Our target is 7,8-dihydroneopterin aldolase from a Bacteroidota bacterium.

Target sequence: MVTIELEEIEFYAHHGCFDEERTIGTRFTVSLTIKARVDRAVDSDKLQDTIDYQQIVEITASEMKRPSNLLEHVAGRIASALMNSFPAIEKIKVKVSKMNPPLCCHTNKVSVCIQQSREKP

Starting nanobody, numbered sequentially along the chain: QVQLQESGGGLVQAGGSLRLSCTASGRTLSTYNVGWFRQAPGKDREFVAAISRSGGITDNAGSVKGRFTISRDNAKNTVYLQMNSLKPEDTAVYYCAATRMYGATTEEGYDYWGQGTQVTVSS

The predicted pose of the binder on its target:
């Protein structure tokens, strides 16, 4: 089993409950940790034997384009979309971070991290 | 630092077509997502279209959807905006812009900007 990590993919997006968040948007990052059965690629050196990293980014970008009120919701959509698109994925961890969130305190970011595993028969 | 240059602007009659080009010097455009914006006289700069660095993701503003097509040729280090069925309200200075962020549709999401090229659509 191979672990694939895409760290801090940068997005500009409009997730949040406030009008300014939906209208102006802000910076986000998405980090993905994917455990997949693509061991054949270790030996074959063939792209079709692994998961295409560009396709992972494109699916993530599609989900980030549609605003959600909650970071948990967008993280869940990303996890589900990737699990559905790539049957070889056994487990995925999705971390969505919103930079400079509009909170009462000073903080650099708020992050939500979720995990999904494929159900065994 | 990437330096962007637009070209292909000009005067065209309503219903006509133009193709704008955005080229870069310094660094290659192939590692950047690219957007087109426009600014009509007395108005704020507005988003027109964007394309991801691979070309696999595109986005168009609603006002130009179906009429404008963004594309890129990374071998030529160029991004294109094909503008069809032009209307007088498309008259503006058109700017290309570059960012490493995905999904940016506002000017705040873009780091590098070109000088602009004038497009004038007469009735």
């Amino acid at each position: 089993m191979v672990t694939i990590e895409l760290e801090e993919i940068e997005f500009y997006a409009h997730h949040g409950c406030f009008d300014e968040e939906r209208t102006i948007g802000t910076r986000f990052t998405v980090s993905l940790t994917i455990k997949a059965r693509v061991d054949r690629a270790v030996d074959s050196d063939k792209l079709q034997d692994t998961i295409d990293y560009q396709q992972i980014v494109e699916i993530t970008a599609s989900e980030m384009k549609r605003p959600s009120n909650l970071l948990e919701h967008v993280a869940g959509r990303i996890a589900s979309a990737l699990m559905n698109s790539f049957p070889a994925i056994e487990k995925i961890k999705v971390k969505v971070s919103k930079m400079n969130p509009p909170l009462c305190c000073h903080t650099n970011k708020v992050s939500v991290c979720i995990q999904q595993s494929r159900e065994k028969p | 630092q990437v330096q962007l240059q637009e070209s292909g602007g000009g005067l065209v009659q309503a219903g006509g077509s133009l193709r704008l080009s955005c080229t870069a010097s310094g660094r290659t455009l192939s590692t950047y997502n690219v957007g087109w914006f426009r600014q009509a006289p007395g108005k704020d700069r507005e988003f027109v279209a964007a394309i991801s660095r691979s070309g696999g993701i595109t986005d168009n503003a609603g006002s130009v959807k179906g009429r404008f097509t963004i594309s890129r040729d990374n071998a030529k280090n160029t991004v294109y905006l094909q503008m069809n069925s032009l209307k007088p309200e498309d008259t503006a200075v058109y700017y290309c812009a570059a960012t490493r962020m995905y999904g940016a549709t506002t000017e705040e999401g873009y780091d590098y900007w070109g000088q602009g090229t004038q497009v004038t659509v007469s009735s």

All the structures and binding effects here are model predictions, and none should be taken as an experimental finding.

We begin in the binder's CDR3. With G103V/T106S, the nanobody is predicted to grip the target worse. Originally, G103 only grazes the target's Y12, while T106 brushes Y12, T23 and I24. The mutant has no reliable modelled pose, so we cannot inspect its contacts. A branched valine may fit poorly where glycine sat, but we cannot separate the two mutations. We keep the starting design.

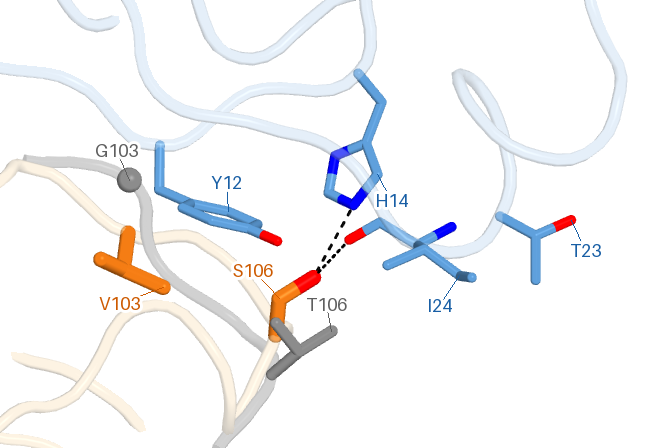
T106S and G103V near target Y12, H14, T23 and I24, with old side chains gray, new ones orange and target residues blue. Here and below, any dashes link polar atoms that lie close in one sampled model; a bond that most other predictions lack is treated as absent in the text.

For S54M/Y102R, computed affinity falls far below that of the best design so far. The binder's S54, in CDR2, had a hydrogen bond to target Q54. Its Y102 rested against target I9, F11 and V57, and made backbone-to-backbone hydrogen bonds with E10 and Y12 along a target strand. Both side chains change character, and the model cannot place the mutant with any certainty.

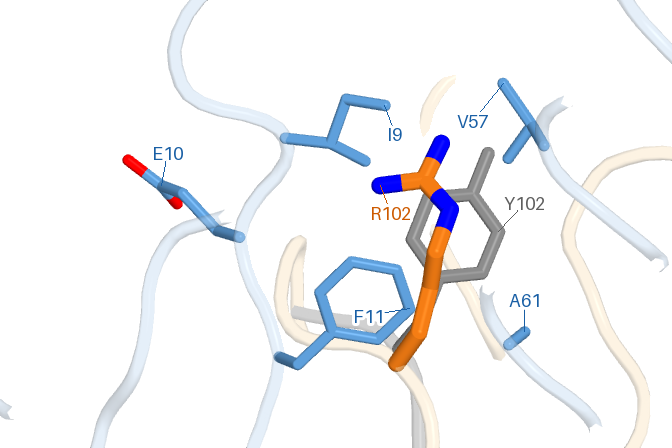
Y102R near target I9, E10, F11, V57 and A61.

With Y102R alone, the predicted hold on the target loosens sharply, again without a trustworthy pose. So this mutation is enough to do the damage. Target I9, F11 and V57 form a hydrophobic patch, and a charged arginine would probably pay heavily for giving up water there.

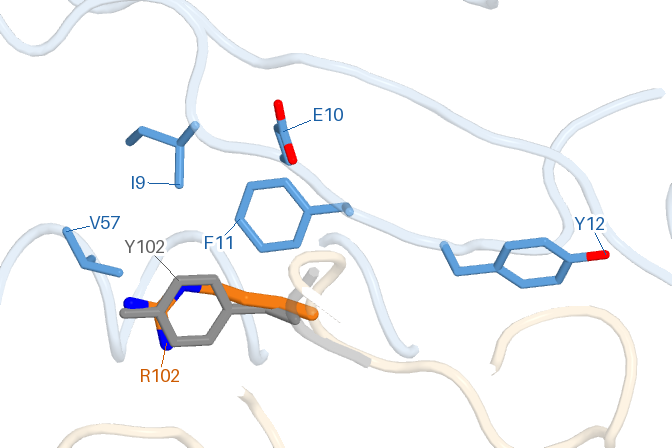
Y102R beside target I9, E10, F11, Y12 and V57.

With G103N, the binder is expected to grip better. Where glycine hardly reached target Y12, asparagine makes a hydrogen bond to the backbone of A61, in a target helix. Two other contacts disappear: the bond from binder S54 to target Q54, and the packing of binder A104 against target Y12. Tying CDR3 to the helix seems to outweigh those losses. We carry G103N forward as the best design so far.

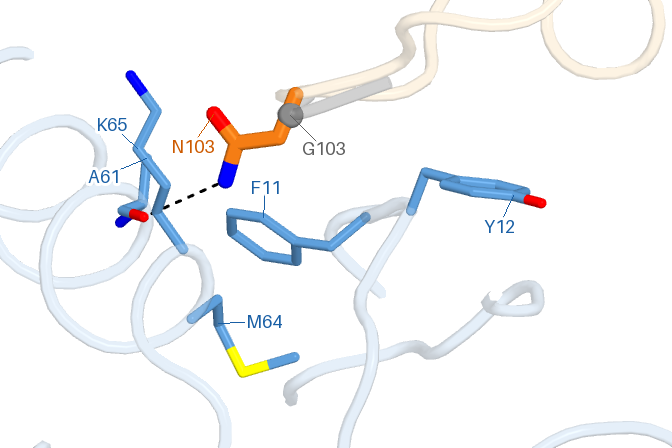
G103N among target F11, Y12, A61, M64 and K65.

In silico, the affinity of G56R/N103Y declines relative to that design. On the binder, R56 leans against target E58, which glycine scarcely met. Y103 keeps a hydrogen bond to the target's A61 backbone and adds packing against F11, A61 and K65. Notice that the extra contact brings no benefit. These interactions do not explain the decline, and either mutation could be responsible.

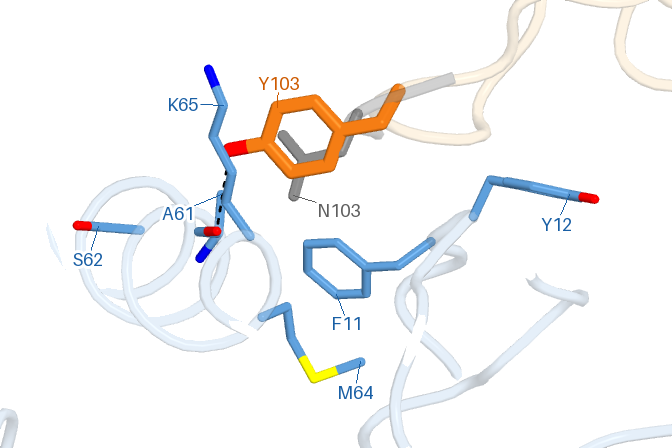
N103Y among target F11, Y12, A61, S62, M64 and K65.

With N103L, the modelled hold becomes much weaker, and no dependable pose emerges. Leucine is close to asparagine in size, but its side chain cannot form a hydrogen bond to the target's A61 backbone. That is probably only part of the story, since glycine cannot either and still gave a defined complex. A greasy group may sit especially badly beside that polar backbone.

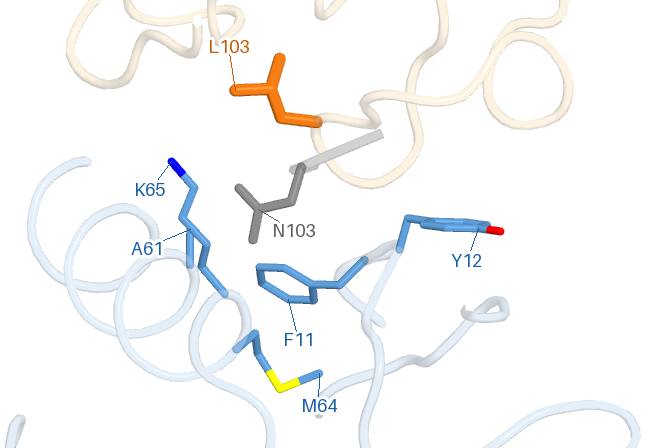
N103L laid onto the earlier design's pose, near target F11, Y12, A61, M64 and K65.

With I57Y/R100Y, the binder is predicted to grip far worse. Its position 57 trades packing against target E58 for a hydrogen bond to K65. Position 100 only skims target E10, before and after, and binder Y102 gains contact with target A61. Losing the isoleucine's fit may matter, but these changes do not clearly account for so large a drop.

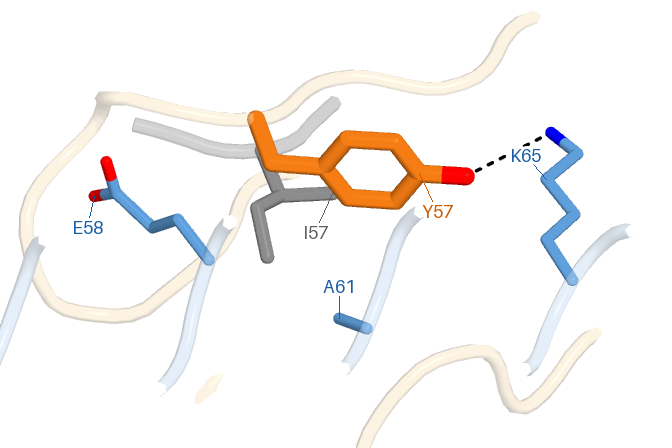
I57Y near target E58, A61 and K65.

For G56D/T58I, computed affinity is on par with the best design so far. Binder position 56 goes from grazing target E58 to grazing both Q54 and E58, while position 58 gives up a faint contact with target K65. Both sit at the rim of the interface, which may be why the pair is tolerated. We adopt neither.

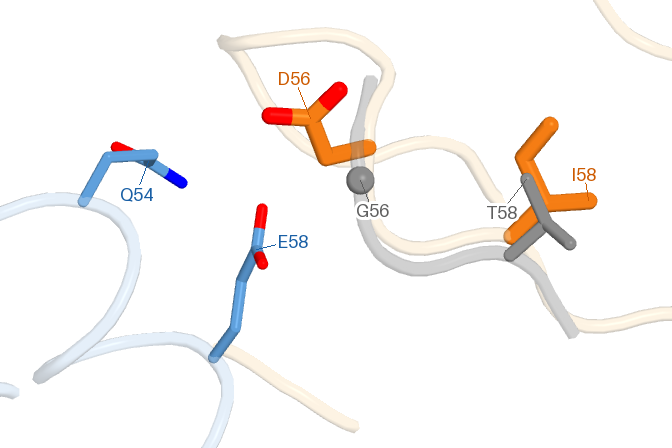
G56D and T58I, shown with target Q54 and E58.

With Y102Q, the predicted hold loosens greatly, and the binder's placement becomes uncertain. Glutamine removes the ring that lay against target I9, F11 and V57. It is neutral, so arginine's charge was probably not the whole problem earlier. This patch appears to disfavor polar side chains in place of a hydrophobic surface.

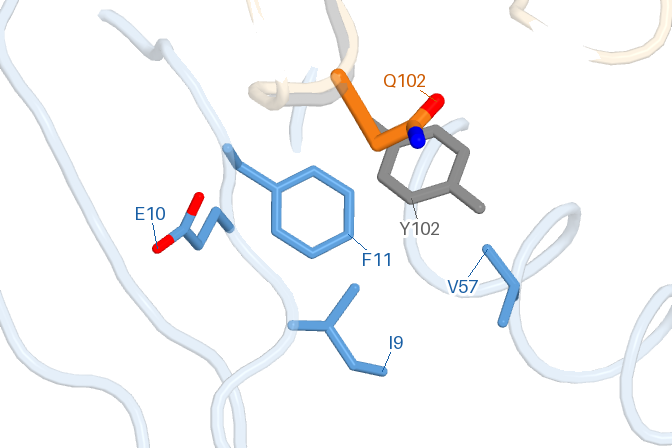
Y102Q near target I9, E10, F11 and V57.

With M101N/Y102M/N103T, the expected grip is much worse. These mutations replace three neighboring binder contacts: M101 lying across target E10, F11, Y12 and R27, Y102 on the hydrophobic patch, and N103 bonded to the A61 backbone. The model finds no convincing pose, and we cannot divide the blame among the three.

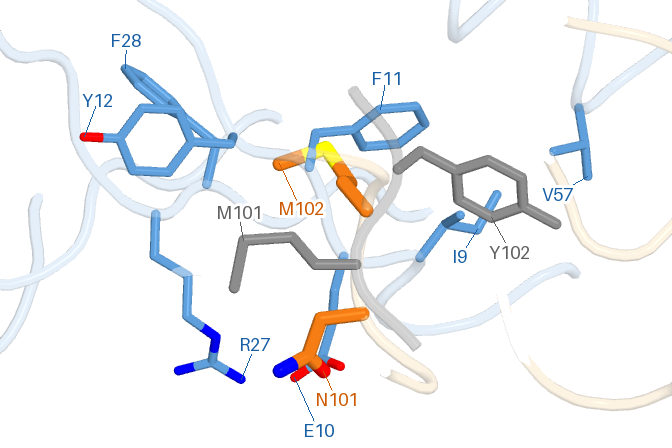
Y102M and M101N laid onto the earlier design's pose, near target I9, E10, F11, Y12, R27 and V57.

In silico, G56V/Y102F has lower affinity than the best design so far. The binder's F102 preserves the packing against target I9, F11 and V57 and the backbone bonds to E10 and Y12. V56 now rests on target E58, so the contacts offer no obvious reason for the loss. Both mutants with a larger residue pressed against E58 from position 56 have fared worse, though each carries a second mutation.

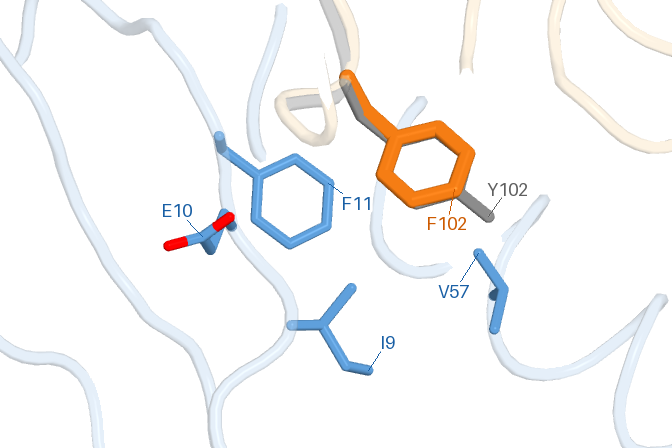
Y102F beside target I9, E10, F11 and V57.

With I57T/M101L/N103G, the modelled hold slackens dramatically, leaving no reliable pose. The binder had I57 against target E58, M101 across the strand residues and N103 bonded to A61. Returning to glycine undoes our earlier gain. But the starting design had that glycine and a defined pose, so I57T, M101L or both probably contribute too.

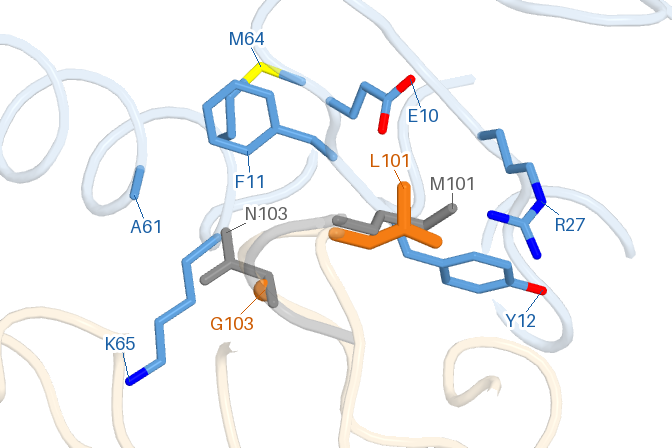
M101L and N103G near target E10, F11, Y12, R27, A61, M64 and K65.

With Y102L/T105D, the binder is predicted to grip better. L102 keeps the backbone bonds to target E10 and Y12 and still packs against F11, though no longer against I9 or V57. Binder T105 had no lasting contact, whereas D105 makes a hydrogen bond to target H14 and a salt bridge with K65. Binder T106 also gains a hydrogen bond to target Y12, while S54 loses its packing against Q54.

Leucine plausibly keeps enough hydrophobic contact while aspartate adds polar anchors, although neither is tested alone. We carry both forward in the new best design so far.

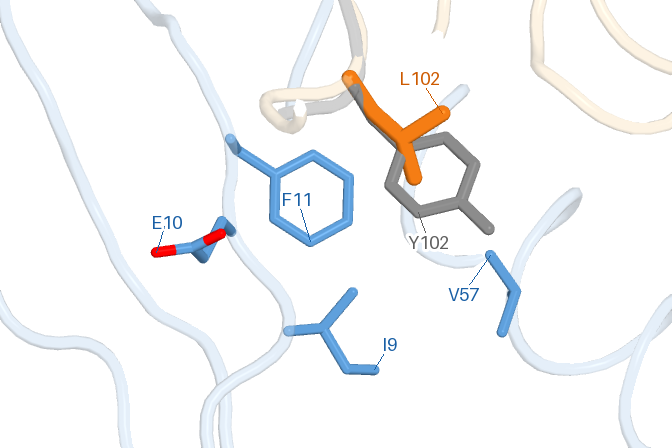
Y102L beside target I9, E10, F11 and V57.

For M101Y/D105Q, computed affinity declines. The binder's Y101 covers the same target residues as methionine did: E10, F11, Y12 and R27. Q105, however, retains neither the bond to target H14 nor the salt bridge with K65. Elsewhere, binder T106 loses its bond to target Y12, and binder D111 gains a salt bridge with target R27. Removing the aspartate is the likelier cause, but tyrosine may share in it.

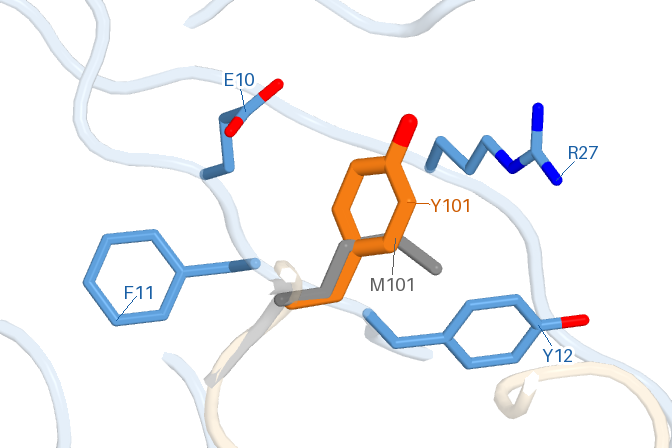
M101Y across target E10, F11, Y12 and R27.

With S54A/R100Q/T106M, the predicted hold tightens. Binder positions 54 and 100 remain on the fringe, just brushing target Q54 and E10, respectively. The visible change is at 106. Threonine packed against target Y12 and formed a hydrogen bond with it, while methionine gives up the bond and spans both Y12 and I24. A longer nonpolar side chain should suit that surface, although the credit belongs to the trio. All three join the best design so far.

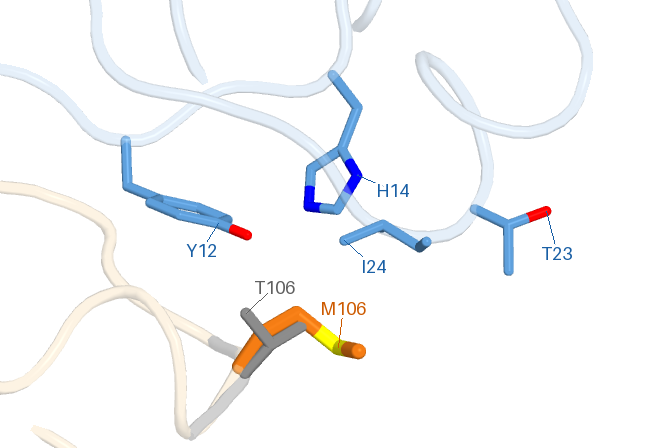
T106M near target Y12, H14, T23 and I24.

With A54S/D105T, the modelled grip is worse. Restoring the binder's serine restores its hydrogen bond to target Q54. Meanwhile, D105 had been both bonded to and packed against target H14, and threonine only grazes it. This is the second time affinity is predicted to fall in a mutant lacking that aspartate, which suggests the H14 contact is worth more than the Q54 bond.

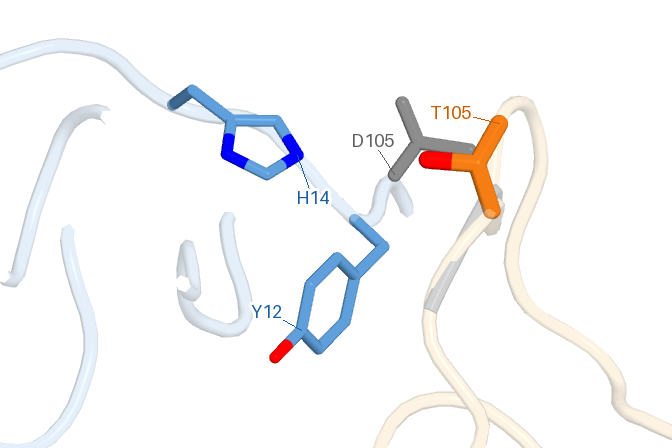
D105T near target Y12 and H14.

In silico, the affinity of E108L is about level with the best design so far. The binder's glutamate had only a glancing contact with target Y12, and leucine merely skims Y12 and I24. The position seems too peripheral for a hydrophobic side chain to pay off, so E108 stays.

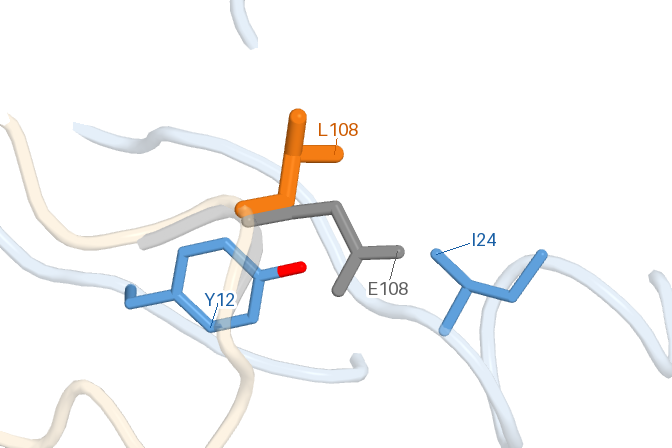
E108L near target Y12 and I24.

The best design overall therefore carries S54A/R100Q/Y102L/G103N/T105D/T106M. Its predicted binding is far better than the starting nanobody's, and its interface is modelled with confidence.

Final sequence: QVQLQESGGGLVQAGGSLRLSCTASGRTLSTYNVGWFRQAPGKDREFVAAISRAGGITDNAGSVKGRFTISRDNAKNTVYLQMNSLKPEDTAVYYCAATQMLNADMEEGYDYWGQGTQVTVSS

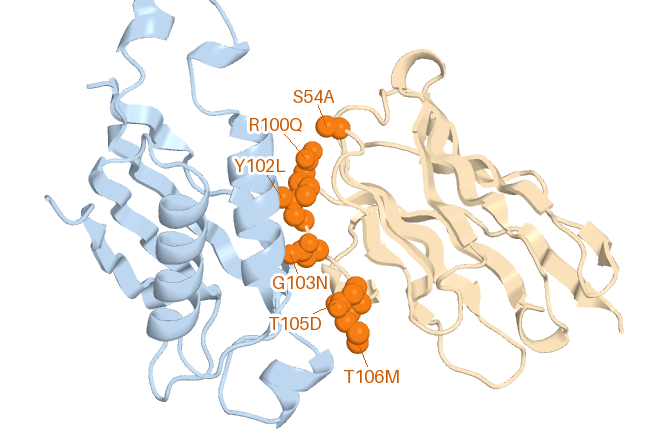
The final complex, with the target pale blue, the binder pale orange and side chains that differ from the start as orange spheres.

So what does this target want? The predictions favor a CDR3 that pairs its backbone with target E10 and Y12 through position 102, with a hydrophobic side chain there against F11. Leucine serves in the best design, and tyrosine also fits. Beside it, they favor methionine at 101 across target E10, F11, Y12 and R27, and asparagine at 103 for a hydrogen bond to the A61 backbone.

Further along the binder, A104 rests on target Y12, aspartate at 105 engages H14, and methionine at 106 covers Y12 and I24. The preferences at 101, 105 and 106 rest on combined mutations and are less certain. From CDR2, the best design keeps I57 against target E58, and D59 in a salt bridge with target K65.

The predictions argue against arginine or glutamine at binder position 102, leucine at 103 and, more tentatively, giving up I57 or D105. Rim positions 54, 58, 100 and 108 appear more forgiving. Adding contacts does not reliably help here, and the models favor matching the chemistry: nonpolar side chains against target F11 and I24, and hydrogen-bonding partners for H14 and the A61 backbone.